The starting design is a nanobody with no reliably predicted position on its target, the addiction module toxin RelE from Candidatus Woesearchaeota. All structures and outcomes here are computed, not measured in a lab.

Target: MVYFTDIQPTEHYLKEHEKDVTWDKVVEIIFTTKDPRKKGNRFEIEKHGYYVLFEIKNKVLYVINAKKL

Starting nanobody: QVQLVESGGGLVQAGGSLRLSCAASGAIDSIGLMTWFRQAPGKEREFVAAVFVEDGYTTYLPSVKGRFTISRDNAKNTVYLQMSSLKPEDTAVYYCGGVEKDEDELNLDPDYWGQGTQVTVSS

Structure prediction before any mutation:
């Protein structure tokens, strides 16, 4: 099982994407998803018309991108 | 199968505290993550907190971080949500969720749900 102890927005998400997909929605999407697609050291979710891209580093989940499809 | 039963909800004044409990029974060794969600009338279900069973790592919805604490008593197979500094916007039905272990994939969506316990925070 993959573990993390915190979830944080990146500066890129805050600057470019928070206006399109709120942080509360991003967190909800992450915690209601099974088997996100792995892409190198990153994970992708497409769910209910949303896209979320994140990575886990040093047990912190960093949200890089989120958009409404 | 796993059964989850929430308790501890009620009516509380703003600024007050409650502790929710989630008692797990059945095939509980298959559970790797315990979660709390909440749902207010007319709104979608919202993640609140999670605890990883093996390592005890926790995470929180940003708006409740610092006010809510998730914890687990391994001997009783019970997960708690200690809620403090409660606000009217915390009013919701609170659900306990359980996620089965998956050694190969990141699976965070609960496989098991309790029936929920109502929390009402008055002004």
């Amino acid at each position: 099982m993959v573990y993390f102890t915190d979830i944080q927005p990146t500066e890129h998400y805050l600057k470019e994407h928070e206006k399109d997909v709120t942080w509360d929605k991003v967190v909800e999407i992450i915690f209601t998803t099974k088997d996100p697609r792995k892409k190198g050291n990153r994970f992708e979710i497409e769910k209910h018309g949303y896209y979320v891209l994140f990575e886990i580093k040093n047990k912190v989940l960093y949200v890089i991108n989120a958009k409404k499809l | 199968q796993v059964q989850l039963v929430e308790s501890g909800g009620g009516l509380v004044q703003a600024g007050g505290s409650l502790r929710l409990s989630c008692a797990a029974s059945g095939a509980i060794d298959s559970i790797g993550l315990m979660t709390w969600f909440r749902q207010a009338p007319g709104k979608e279900r919202e993640f609140v907190a999670a605890v990883f069973v093996e390592d005890g790592y926790t995470t929180y919805l940003p708006s409740v971080k610092g006010r809510f604490t998730i914890s687990r008593d391994n001997a009783k197979n019970t997960v708690y949500l200690q809620m403090s500094s409660l606000k009217p916007e915390d009013t919701a039905v609170y659900y306990c969720g359980g996620v089965e272990k998956d050694e190969d994939e990141l699976n965070l969506d609960p496989d098991y749900w309790g029936q929920g316990t109502q929390v009402t925070v008055s002004s």

Residues are numbered sequentially along each chain, not by an antibody scheme. Each step makes one or more swaps in the best design so far, the incumbent.

Problem: Rate Asn107→Asp as a modification to the binder.

Solution: Harmful, the prediction suggests. The swap puts a negative charge in CDR3, but neither version settles on the target, so contacts cannot explain the drop. The starting design stays.

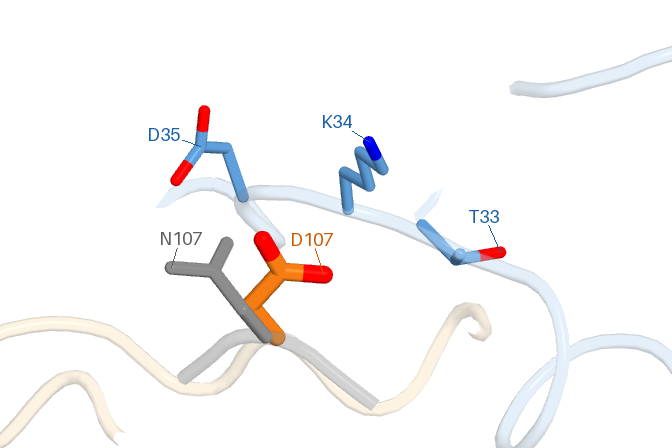
Asn107→Asp near target Thr33, Lys34 and Asp35, with the old side chain gray, the new one orange and target residues blue. Dashes in these pictures mark polar contacts in a single prediction; the text counts only contacts that most of the models share.

Problem: Does the Leu108→Tyr variant outperform the incumbent?

Solution: Yes, it is predicted to bind far better and becomes the incumbent. The binder now takes a definite pose, with Tyr108 in CDR3 lying against target Phe4 and Phe31 and hydrogen-bonding to the Phe4 backbone. An aromatic ring tipped with a hydroxyl probably anchors the loop as leucine cannot.

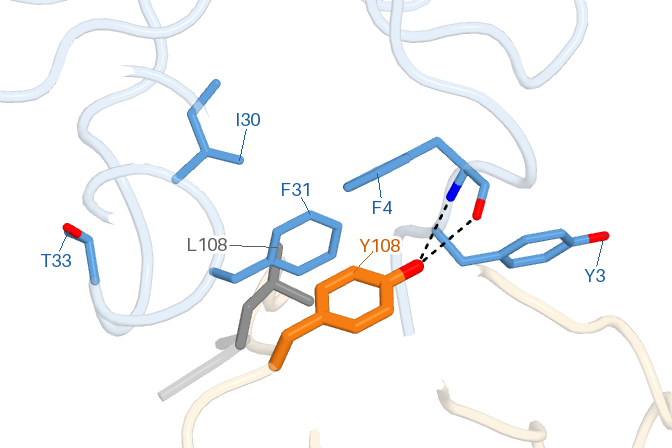
Leu108→Tyr among target Tyr3, Phe4, Ile30, Phe31 and Thr33.

Problem: What happens when the binder carries Asp55→Ser/Lys101→Ser?

Solution: Predicted binding deteriorates sharply, and both swaps are dropped. Asp55 in CDR2 only grazes target Tyr3, as Lys101 in CDR3 does target Met1, yet with serines there the pose becomes uncertain. Such light contacts do not explain so large a loss.

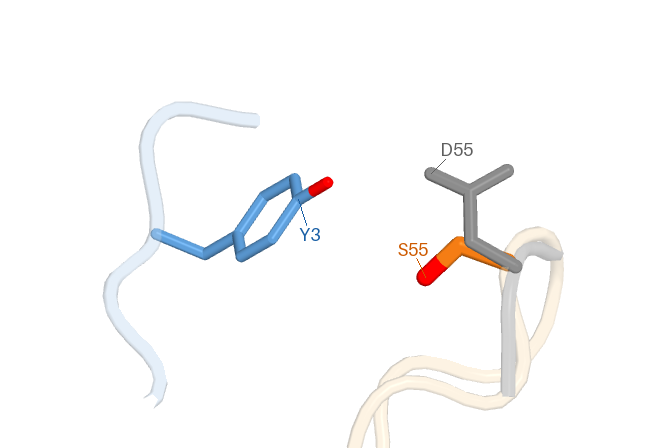
Asp55→Ser beside target Tyr3, with the variant laid onto the earlier pose.

Problem: Label Phe52→Trp/Glu105→Lys as gain, loss or neutral.

Solution: A predicted loss, so the incumbent stays. In CDR2, the larger Trp52 keeps phenylalanine's contacts with target Met1 and Tyr3 and also reaches Phe4. In CDR3, Lys105 removes a like-charge pairing with target Asp35 but lacks the main-chain hydrogen bond Glu105 makes to target Val2. That bond may matter more, though either swap could be responsible.

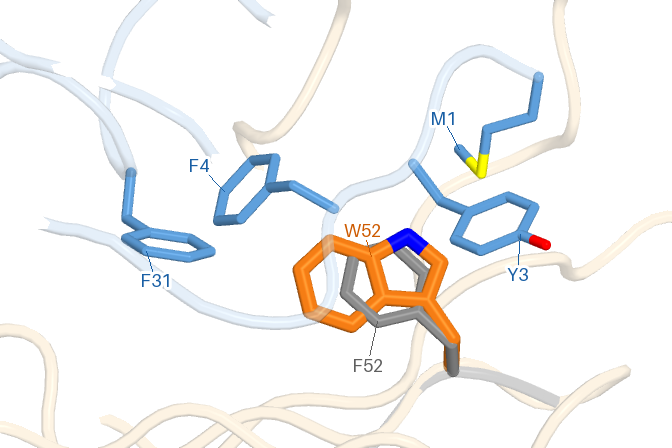
Phe52→Trp with target Met1, Tyr3, Phe4 and Phe31, the old binder laid onto the new pose.

Problem: What is the expected outcome of Asn107→Ser?

Solution: Diminished binding is expected, and Asn107 stays. Both side chains rest against target Lys34, and binder Thr59 even gains contact with target Thr5, so the contacts leave the decline unexplained.

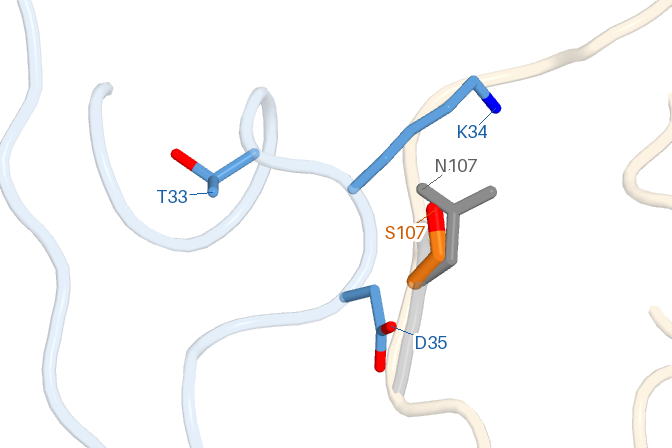
Asn107→Ser near target Thr33, Lys34 and Asp35.

Problem: Rate Lys101→Glu as a change to the binder.

Solution: Neutral, by the prediction, and not carried forward. Where lysine only brushes target Met1, glutamate packs against it and hydrogen-bonds to its backbone, while binder Leu33 also reaches Met1. Extra contacts at a possibly mobile chain end may be worth little.

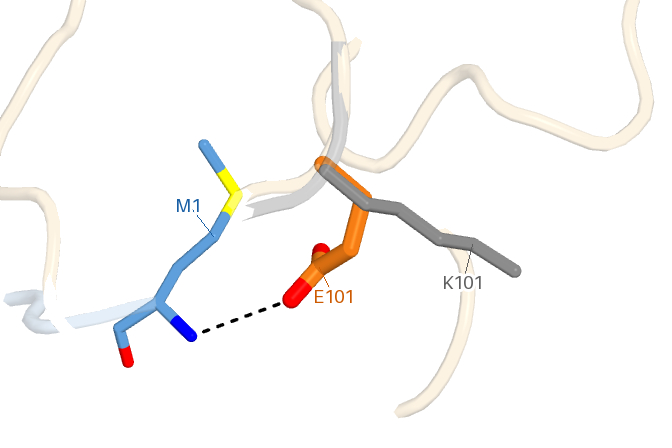
Lys101→Glu beside target Met1.

Problem: Does the Tyr108→Phe variant outperform the incumbent?

Solution: No, it is predicted to bind far worse, and Tyr108 stays. The ring that meets target Phe4 and Phe31 remains, but without its hydroxyl the binder has no dependable pose. This suggests that the hydrogen bond to the Phe4 backbone is central to the anchor.

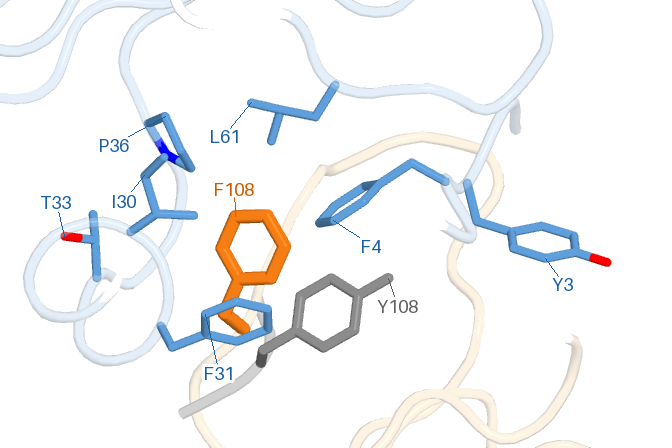
Tyr108→Phe among target residues including Tyr3, Phe4, Ile30 and Phe31.

Problem: What happens to binding with Phe52→Trp/Tyr108→Gly?

Solution: Modelled binding falls steeply, and the pair is discarded. Glycine offers neither ring nor hydroxyl to target Phe4 and Phe31, and no clear pose remains in which to judge Trp52. Losing the tyrosine is the likely cause, although this step does not isolate it.

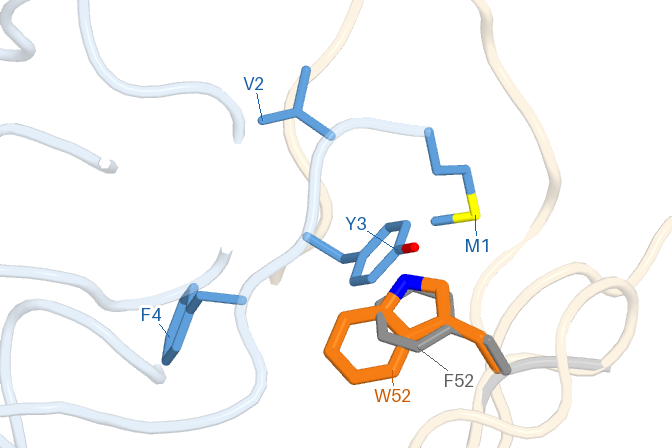
Phe52→Trp near target Met1, Val2, Tyr3 and Phe4, with the variant laid onto the earlier pose.

Problem: Is Glu105→Arg/Tyr108→Phe a gain, a loss or neutral?

Solution: A large predicted loss, leaving the incumbent in place. Arg105 forms a salt bridge with target Asp35 but loses the backbone bond to Val2. Phe108 touches target Phe4, Ile30 and Phe31 and bonds main chain to main chain with Thr33, but lacks the hydrogen bond to Phe4.

The binder also seems to shift. Its Phe37, Phe47 and Phe52 gain contacts with target Thr32, Val27 and Phe4, respectively, while its Thr59 and Glu103 lose hydrogen bonds to target Phe4 and Met1, and its Pro62 leaves target Ile7. Better charge pairing apparently cannot make up for these losses.

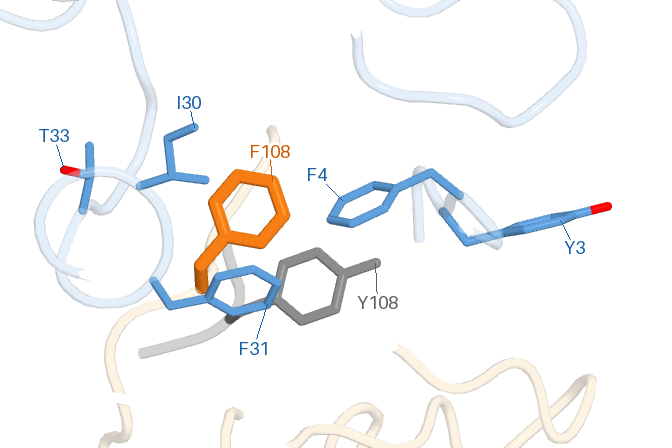
Tyr108→Phe with target Tyr3, Phe4, Ile30, Phe31 and Thr33.

Problem: What is the expected outcome of Tyr57→Pro?

Solution: Improved binding is expected, and this variant takes over. In CDR2, tyrosine touches target Tyr3, Thr5 and Lys59, whereas proline meets only Tyr3. Elsewhere, binder Asp109 gains a salt bridge with target Lys34. A compact residue here may let the binder seat more comfortably.

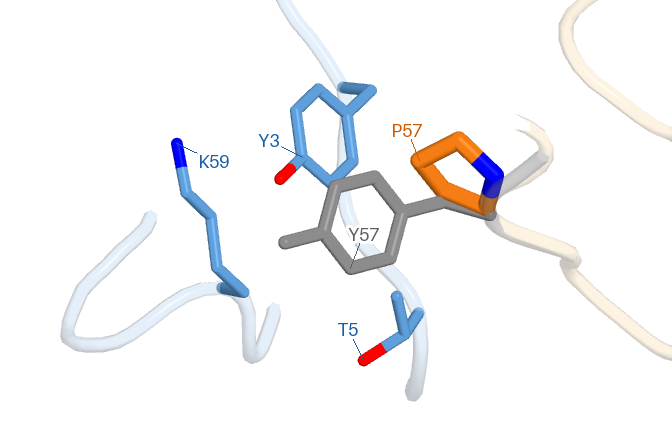
Tyr57→Pro near target Tyr3, Thr5 and Lys59.

Problem: Rate Lys101→Glu/Asp109→Tyr as a modification.

Solution: Beneficial, as modelled, and both swaps are kept. Glu101 sits more closely against target Met1 than lysine does. Tyr109, also in CDR3, still lies against target Thr32 and Lys34 but gives up aspartate's salt bridge and hydrogen bond to Lys34. Its ring may cover that patch better. The earlier neutral result for Lys101→Glu points toward Tyr109, but that comparison lacks Pro57.

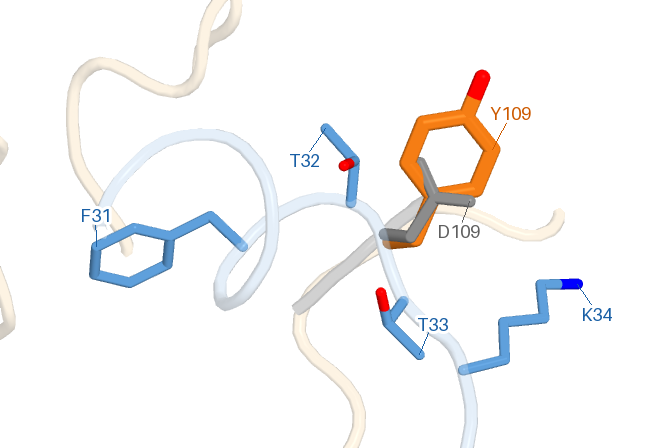
Asp109→Tyr beside target Phe31, Thr32, Thr33 and Lys34.

Problem: Does the Glu105→Gln variant outperform the incumbent?

Solution: No, its predicted binding is far weaker, and Glu105 stays. Glutamine replaces the like-charge pairing with target Asp35 by a hydrogen bond, but the main-chain bond to target Val2 disappears, as it does in the lysine and arginine variants. Glutamate may favor a loop shape that allows this bond.

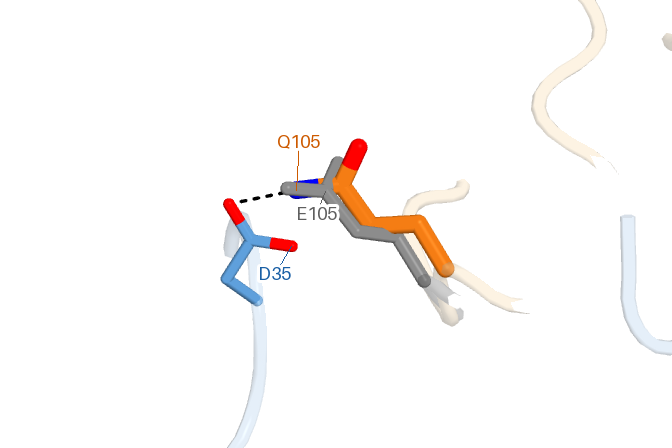
Glu105→Gln beside target Asp35.

Problem: What happens when the binder carries Pro57→Arg?

Solution: Computed binding deteriorates greatly, so the incumbent holds. Proline rests against target Tyr3, whereas the arginine variant finds no convincing placement. A long, positive side chain may be hard to fit near target Tyr3 and Lys59.

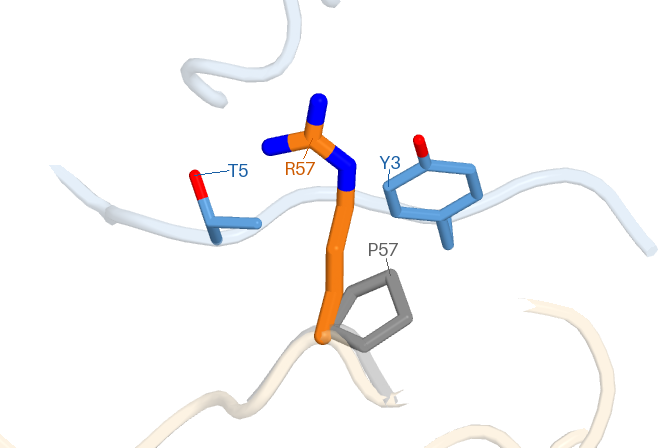
Pro57→Arg near target Tyr3 and Thr5, with the variant laid onto the earlier pose.

Problem: Label Phe52→Tyr/Pro57→Ser as gain, loss or neutral.

Solution: A predicted gain, and the pair is carried forward. Tyr52 retains the contacts with target Met1 and Tyr3, and Ser57 the one with Tyr3. What changes lies elsewhere: binder Asp55 hydrogen-bonds to target Tyr3, binder Tyr108 packs against that same residue, and binder Glu101 bonds to the target Met1 backbone. The swaps may refine the fit around the target's N-terminus, though neither can be credited alone.

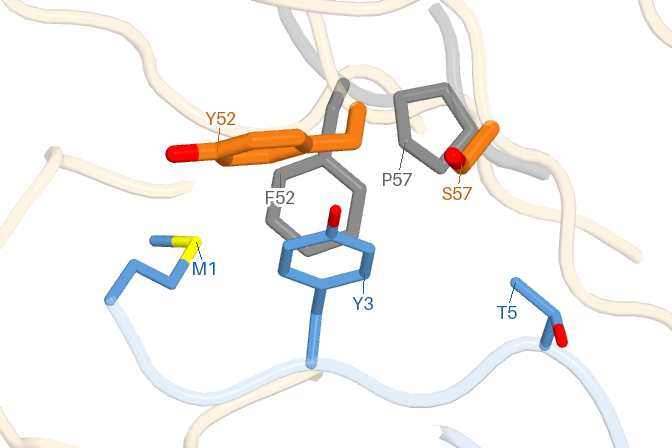
Phe52→Tyr/Pro57→Ser with target Met1, Tyr3 and Thr5.

Problem: What is the expected outcome of Gly32→Val?

Solution: Weaker binding is expected, and Gly32 stays. Valine in CDR1 presses on target Met1, which glycine hardly reaches, and binder Thr59 picks up target Thr5. However, binder Tyr52 loses its contact with Met1, and binder Glu101 and Asp104 lose hydrogen bonds to target Met1 and Lys38. The added bulk probably displaces the target's chain end.

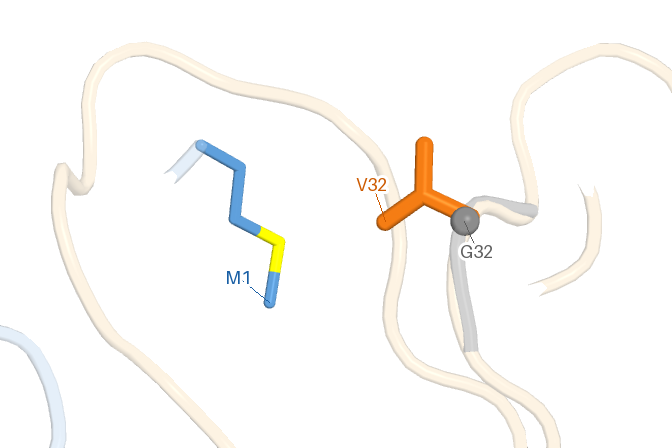
Gly32→Val beside target Met1.

Problem: Rate Glu101→Met/Tyr109→Glu as a change to the binder.

Solution: Harmful, according to the prediction, so neither swap is kept. Met101 only skims target Met1 and cannot make glutamate's hydrogen bond, although binder Glu103 gains a main-chain bond there. Glu109 keeps contact with target Thr32 but loses Lys34, despite their opposite charges. Either loss could contribute.

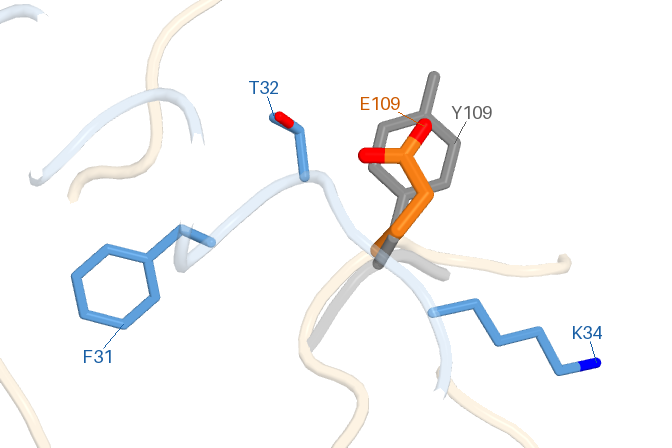
Tyr109→Glu near target Phe31, Thr32 and Lys34.

The best design overall carries Phe52→Tyr/Tyr57→Ser/Lys101→Glu/Leu108→Tyr/Asp109→Tyr. It has a confidently modelled interface and is predicted to bind far better than the start.

Final nanobody: QVQLVESGGGLVQAGGSLRLSCAASGAIDSIGLMTWFRQAPGKEREFVAAVYVEDGSTTYLPSVKGRFTISRDNAKNTVYLQMSSLKPEDTAVYYCGGVEEDEDELNYYPDYWGQGTQVTVSS

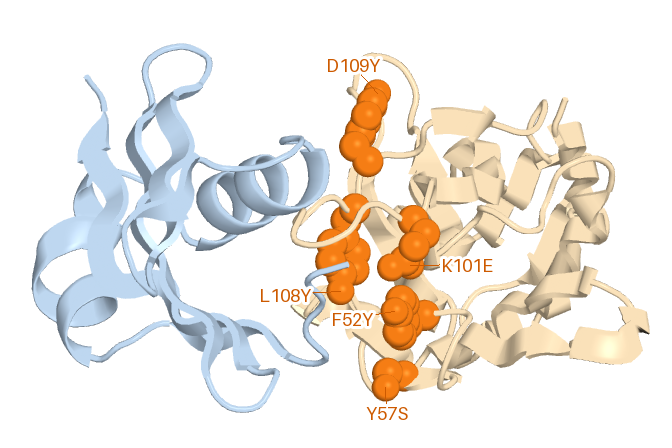
The whole final complex, with the target pale blue, the binder pale orange and side chains that differ from the start as orange spheres.

Against this target, the predictions chiefly favor tyrosine at binder position 108, with its ring against target Phe4 and Phe31 and a hydrogen bond to the Phe4 backbone. Nearby, binder Leu106, never varied, sits among the hydrophobic target residues Val2, Phe4, Pro36, Phe43, Phe54 and Ile56. The preferred CDR3 also keeps Glu105 bonded to target Val2 and Asn107 against target Lys34, and combines Glu101 at target Met1 with Tyr109 over target Thr32 and Lys34.

In CDR2, the predictions favor a small residue at 57, with Tyr52 and Asp55 joining it around target Tyr3. Salt bridges from binder Lys65 and Asp111 to target Asp6 and Lys34 are present but untested. The predictions disfavor removing the hydroxyl at 108, placing arginine at 57, crowding target Met1 from position 32, and replacing Glu105 merely to suit the charge of target Asp35.